User: The target is the molybdopterin synthase sulfur carrier subunit from Planctomycetota.

Target sequence: MNIRVIISGRHYDQLGHVPGELSLEEGASVDEALGVIQAALPEGNRLPPSCLVAVSGQHLGTLASHQERTLTEGDELVVIAPVAGG

Starting nanobody, numbered sequentially: QVKLEESGGGLVQAGRSLRLSCAASEHISDNIVLGWFRQAPGKERESVAVILWGRGITSYADSVKGRFTISRDNAKKTLYLQMNSLKPEDTAVYYCAAYDIRGDAWHSWGQGTQVTVSS

Folding the sequences together gives this model.
Amino acid sequence: MNIRVIISGRHYDQLGHVPGELSLEEGASVDEALGVIQAALPEGNRLPPSCLVAVSGQHLGTLASHQERTLTEGDELVVIAPVAGG
Amino acid sequence: QVKLEESGGGLVQAGRSLRLSCAASEHISDNIVLGWFRQAPGKERESVAVILWGRGITSYADSVKGRFTISRDNAKKTLYLQMNSLKPEDTAVYYCAAYDIRGDAWHSWGQGTQVTVSS
Repeated sequence: MNIRVIISGRHYDQLGHVPGELSLEEGASVDEALGVIQAALPEGNRLPPSCLVAVSGQHLGTLASHQERTLTEGDELVVIAPVAGG
Repeated sequence: QVKLEESGGGLVQAGRSLRLSCAASEHISDNIVLGWFRQAPGKERESVAVILWGRGITSYADSVKGRFTISRDNAKKTLYLQMNSLKPEDTAVYYCAAYDIRGDAWHSWGQGTQVTVSS
């Protein structure tokens, strides 16, 4: 199955190589998807633990502390990086 | 920490294919991401494709999407990169490495294998 990935934030729109889509096995979790996204970022770049996480409009918390959820076909995983200064 | 060794590189004509292999010295945990990276002369090393060993979750760089396929064989403890429709800009040393899913850095870098694509 496939999900869309949107990473929003001033810091990350300048990196150029952010994943826009993930191919998943059924039953994959948000945490697993987030781990792969972080691994796929350009070397030396990391999402701040305070990034907000949502799936298909459902707010789950932050990268550091979020409600777990199983992903399904067509889900949209959104990660919102905080504004610098945080 | 696992040791990784790349193989399968070589000189190939543009438009052709190569398959790279990355052999692991020991069992790979379900929570390890393996990845292929490449570095052309004078360029920064860049991510090509990654796969979560347990679930098989994959991600590709835009420049290779649709042309390259990452896969793994758990029984052989081997990561693969099938590279189709090769272009001269794919010329680089290709590396594999490991990333703990909750970690903060790639580790266990292999020695690399040279891929050269001639026009």

Advisor: All structures and binding outcomes here are computed predictions, not measurements.

User: What does D104->Y in the binder's CDR3 do?

Advisor: Computed binding goes down. D104 forms a salt bridge with R46 in a target loop, which neutral tyrosine cannot do. The candidate has no reliable placement, so blaming the lost charge is only an inference.

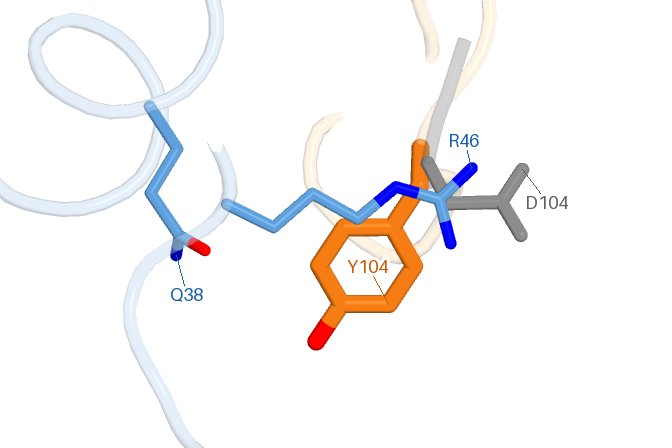
D104->Y near target Q38 and R46, with the old side chain gray, the new one orange and target residues blue. In every panel, a dashed line is a polar contact in that particular model; a bond that most other predictions lack is treated as absent in the text.

User: And I57->Y in CDR2?

Advisor: The modelled interface deteriorates sharply. I57 nestles between the target's strand residues L22 and L24 and helix residues E32 and V36. Tyrosine's position is uncertain, but its large, polar-tipped ring may not suit this mostly hydrophobic groove.

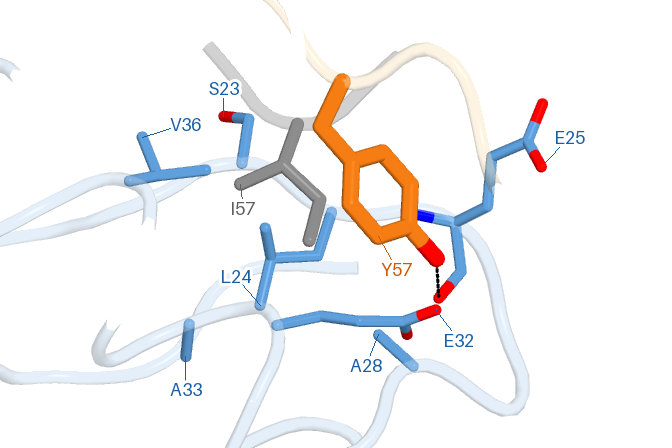
I57->Y among target residues including L24, E32 and V36.

User: What about D104->E?

Advisor: Predicted binding is essentially unchanged, so the starting design remains the current lead. Glutamate still lies against target R46 but loses the salt bridge, suggesting that this pairing is not essential.

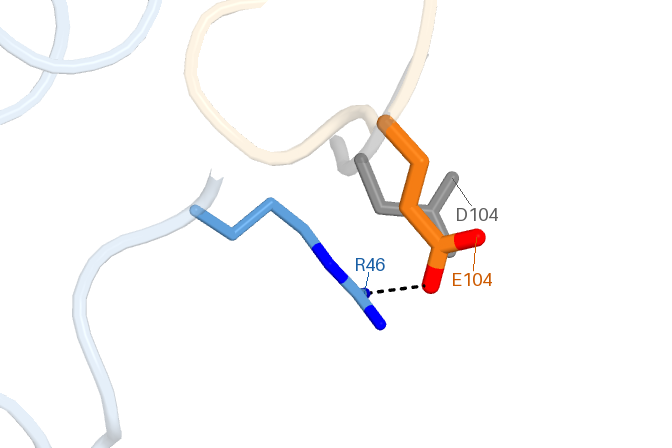
D104->E beside target R46.

User: How does V33->I in CDR1 fare with R55->Q in CDR2?

Advisor: This candidate ranks better and becomes the current lead. The longer I33 keeps valine's contact with target A39 and adds V36. Q55 still touches target E32, giving up arginine's salt bridge there and its hydrogen bond to the G27 backbone. Fuller hydrophobic coverage of the helix may outweigh those losses, though neither change is tested alone.

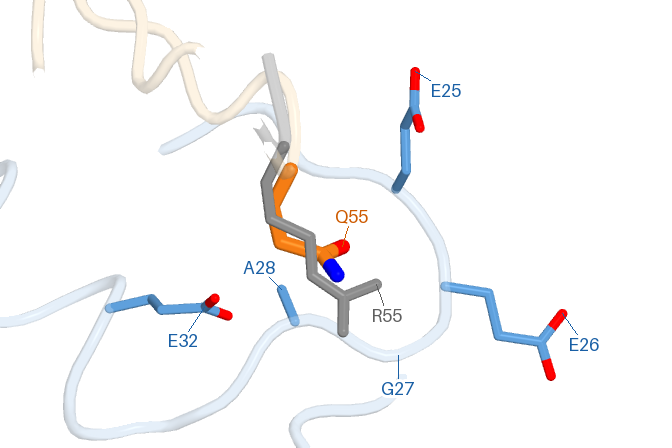
R55->Q near target G27, A28 and E32.

User: What happens with I33->V and G56->D?

Advisor: Computed binding drops steeply, and the candidate cannot be placed with confidence. Valine may surrender the contact with target V36. In CDR2, G56 only grazes target S23, and aspartate could restrict the loop or be repelled by nearby target acids.

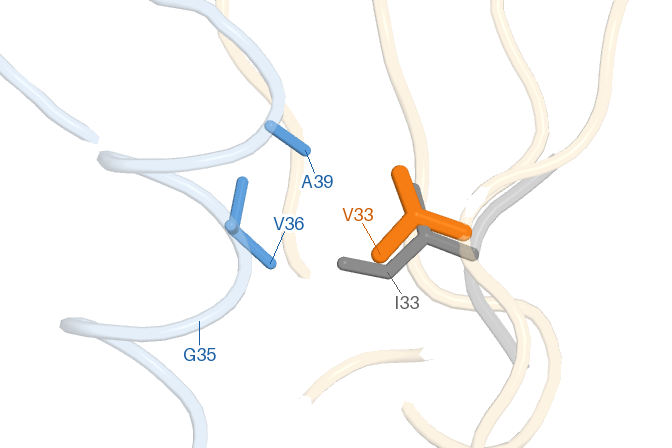
I33->V facing target G35, V36 and A39.

User: And Q55->R with R102->T in CDR3?

Advisor: Predicted binding is greatly reduced. R55 regains its salt bridge with target E32 and hydrogen-bonds to the E26 and G27 backbone, while binder R72 pairs with target E25. T102 loses only arginine's faint contact with target D31. These contacts do not explain the decline.

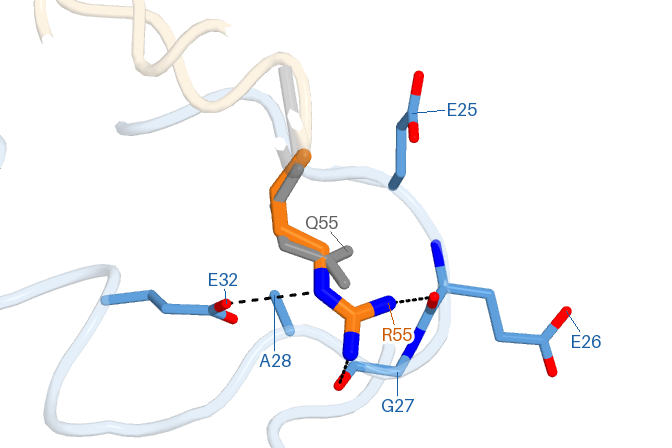
Q55->R near target E26, G27 and E32.

User: What does Y99->P in CDR3 do?

Advisor: It ranks far worse. Y99 rests against A39 on the target helix. No dependable arrangement emerges with proline, which may both remove that contact and distort the base of CDR3.

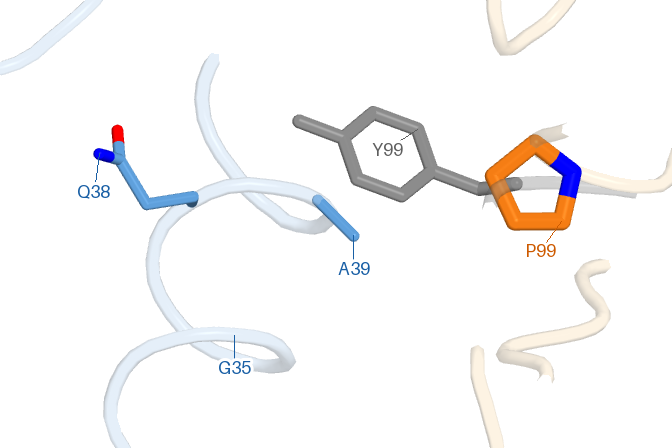
Y99->P overlaid on the earlier pose, near target G35, Q38 and A39.

User: How about S59->L in CDR2 with D104->T?

Advisor: The modelled interface deteriorates. Leucine presses against target P19, L22, V36 and A40, which serine only skims, but binder T58 loses its backbone hydrogen bond with target S23. T104 touches target R46 without a salt bridge. Leucine's bulk may nudge CDR2 off the target strand, though either change could be responsible.

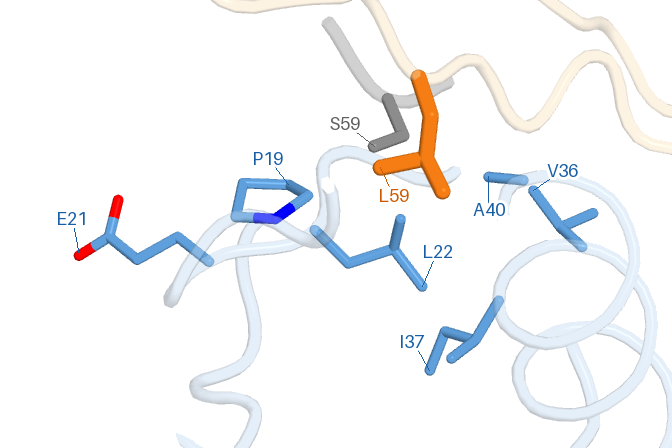
S59->L among target P19, L22, V36 and A40.

User: And I57->H with S59->M?

Advisor: Computed binding falls a long way, with no trustworthy placement. In the current lead, I57 contacts target L22, L24, A28, E32 and V36. Polar histidine probably suits that groove poorly, and methionine may crowd the space serine occupies.

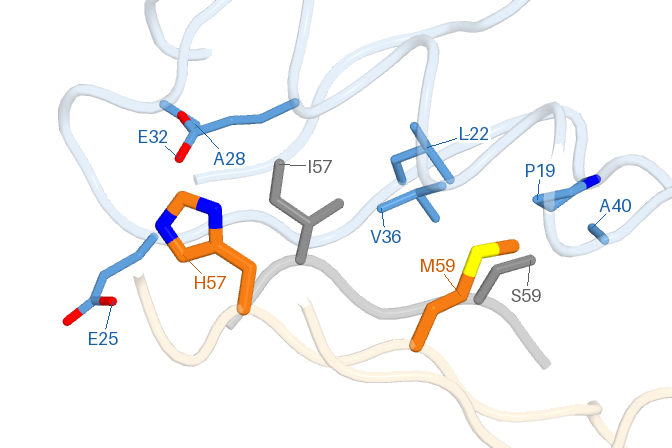
I57->H and S59->M near target P19, L22, E32 and V36.

User: What about I57->V with I101->W in CDR3?

Advisor: This pair ranks much worse, and its contacts are uncertain. Valine may underfill the groove. I101 lies against target E32 and G35, where glycine allows a close approach to the helix, and tryptophan may be too large for that fit.

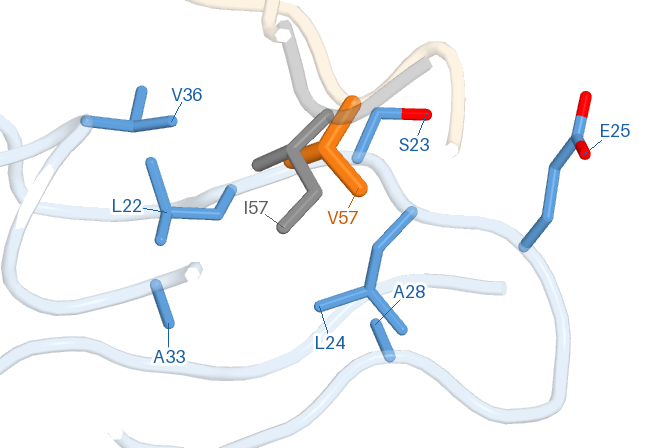
I57->V overlaid on the earlier pose, near target L22, L24 and V36.

User: What does Y99->D do?

Advisor: Predicted binding is strongly reduced, leaving no convincing bound arrangement. Tyrosine covers target A39, and a short, charged aspartate is probably a poor partner for that methyl group.

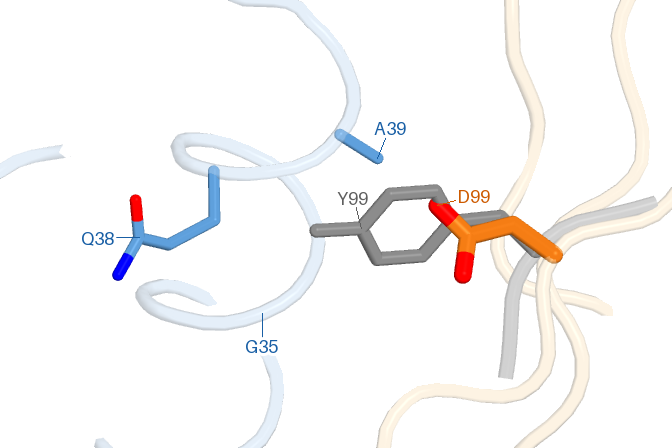
Y99->D overlaid on the earlier pose, near target G35, Q38 and A39.

User: And S59->T?

Advisor: Computed binding goes up, and T59 joins I33 and Q55 in the current lead. Where serine makes only glancing contacts, threonine hydrogen-bonds to the backbone of target E21 and rests against L22. Its extra methyl group plausibly adds packing while holding the hydroxyl in position.

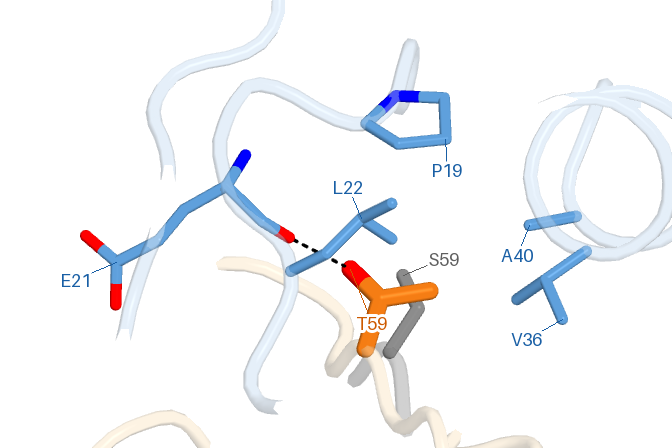
S59->T near target P19, E21 and L22.

User: How do V50->I and L52->H in CDR2 fare?

Advisor: The modelled interface deteriorates badly. I50 meets target A39 and A40, whereas valine only brushes V36 and A40. However, H52 keeps only target E32, losing leucine's contact with V36. Salt bridges from binder R45 to target E43 and binder K65 to target E21 also disappear, suggesting that the pair shifts how the binder sits.

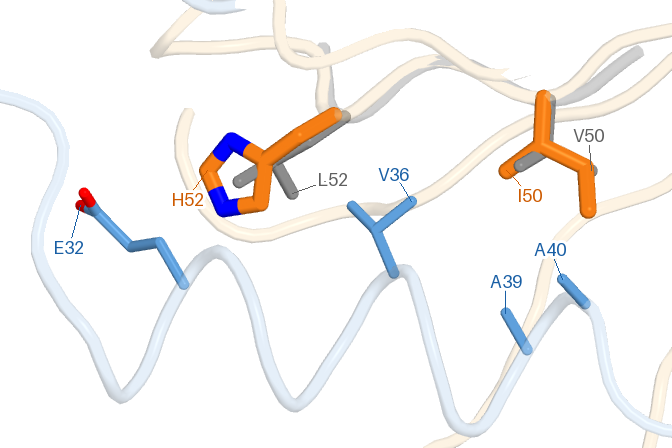
V50->I and L52->H facing target E32, V36, A39 and A40.

User: What about T58->Y in CDR2 with Y99->R?

Advisor: Predicted binding is improved, and both changes enter the current lead. Y58 keeps the backbone hydrogen bond with target S23 and adds packing against it. R99 still covers target A39, presumably using its long hydrocarbon stem. Binder F37, V50 and K65 gain contacts with target E43, A40 and E21 respectively, while binder W106 loses its hydrogen bond to the A39 backbone. The credit belongs to the pair.

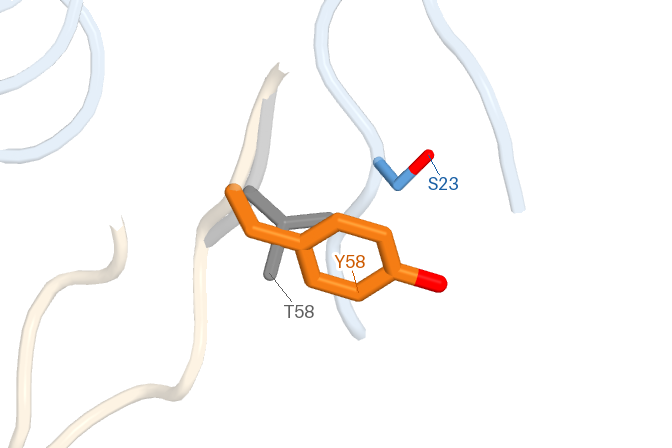
T58->Y beside target S23.

User: And G56->N?

Advisor: It ranks about the same and is not kept. Asparagine extends glycine's light touch on target S23 to L24 and E25 without forming anything firm. The position evidently does not require glycine.

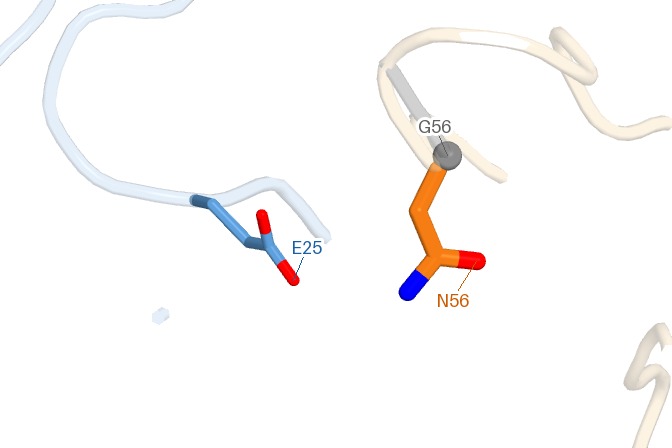
G56->N beside target E25.

User: What does V50->D do?

Advisor: Computed binding goes down sharply. V50 sits against target A40. Aspartate yields no reliable placement, but burying a charge against that nonpolar patch would probably be costly, since it must shed water without gaining a partner.

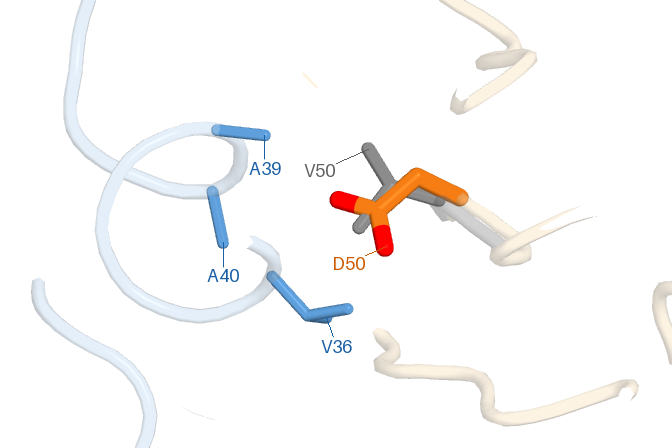
V50->D overlaid on the earlier pose, near target V36, A39 and A40.

User: How about Y58->N with W106->R in CDR3?

Advisor: The candidate ranks far worse. N58 retains the backbone bond to target S23 but loses the packing, and R106 gives up tryptophan's contact with target A39. Binder F37 and R45 lose their interactions with target E43, as does binder D104 with target R46. Removing both aromatic rings seems to loosen the wider interface, although their shares cannot be separated.

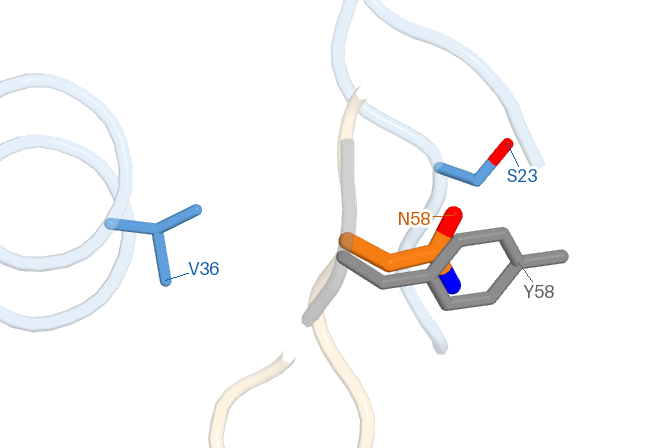
Y58->N near target S23 and V36.

User: And Y58->L with D104->G?

Advisor: Predicted binding holds roughly steady, and the current lead stays. Leucine preserves both the backbone bond and the packing at target S23. G104 loses the salt bridge to target R46, and binder R102 loses its own to target D31. Those bridges may contribute little, unless leucine compensates for them.

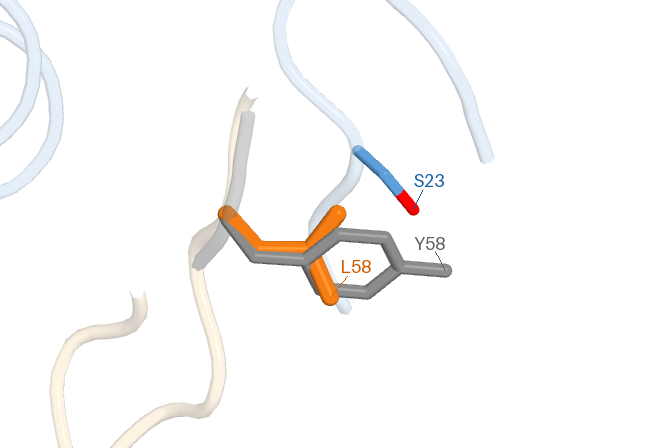
Y58->L beside target S23.

User: What happens with T59->S?

Advisor: Predicted binding is reduced. Threonine's hydrogen bond to the backbone of target E21 and its packing against P19 and L22 fade to light contacts, and binder K65 no longer rests against E21. Both side chains carry a hydroxyl, so the difference points to threonine's methyl group.

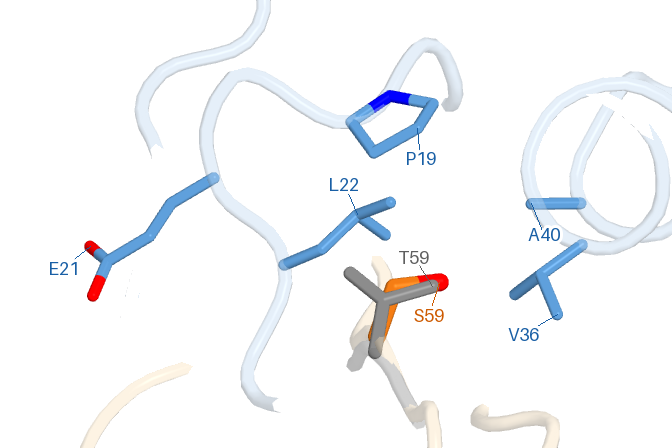
T59->S near target P19, E21 and L22.

User: Which design ranks best overall?

Advisor: The one carrying V33->I, R55->Q, T58->Y, S59->T and Y99->R. It ranks far better than the start, with a confidently predicted interface.

Its sequence: QVKLEESGGGLVQAGRSLRLSCAASEHISDNIILGWFRQAPGKERESVAVILWGQGIYTYADSVKGRFTISRDNAKKTLYLQMNSLKPEDTAVYYCAARDIRGDAWHSWGQGTQVTVSS

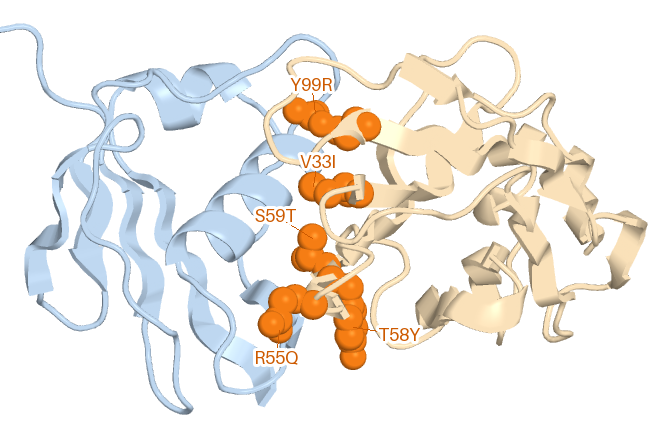
The final complex, with the target pale blue, the binder pale orange and side chains that differ from the start as orange spheres.

User: What does this target want from a binder?

Advisor: The predictions favor closely fitted nonpolar side chains along the target's helix and neighboring strand. Binder I57 spans the two, while I33, V50, L52, I101 and W106 cover the helix from E32 to A40, though several of these are varied only in pairs. At binder position 99, tyrosine or arginine can cover target A39.

Along the strand, the predictions favor backbone hydrogen bonds supported by packing: threonine at binder position 59, and tyrosine or leucine at 58. Salt bridges from binder positions 55, 102 and 104 appear negotiable. Those from framework R45 and K65 are present in the best design but are never tested directly.

The predictions argue against tyrosine at 57 or 104, aspartate at 50 or 99, and proline at 99. Paired changes also suggest caution with histidine at 52 or 57, long side chains at 59, and replacing I101, R102 or W106.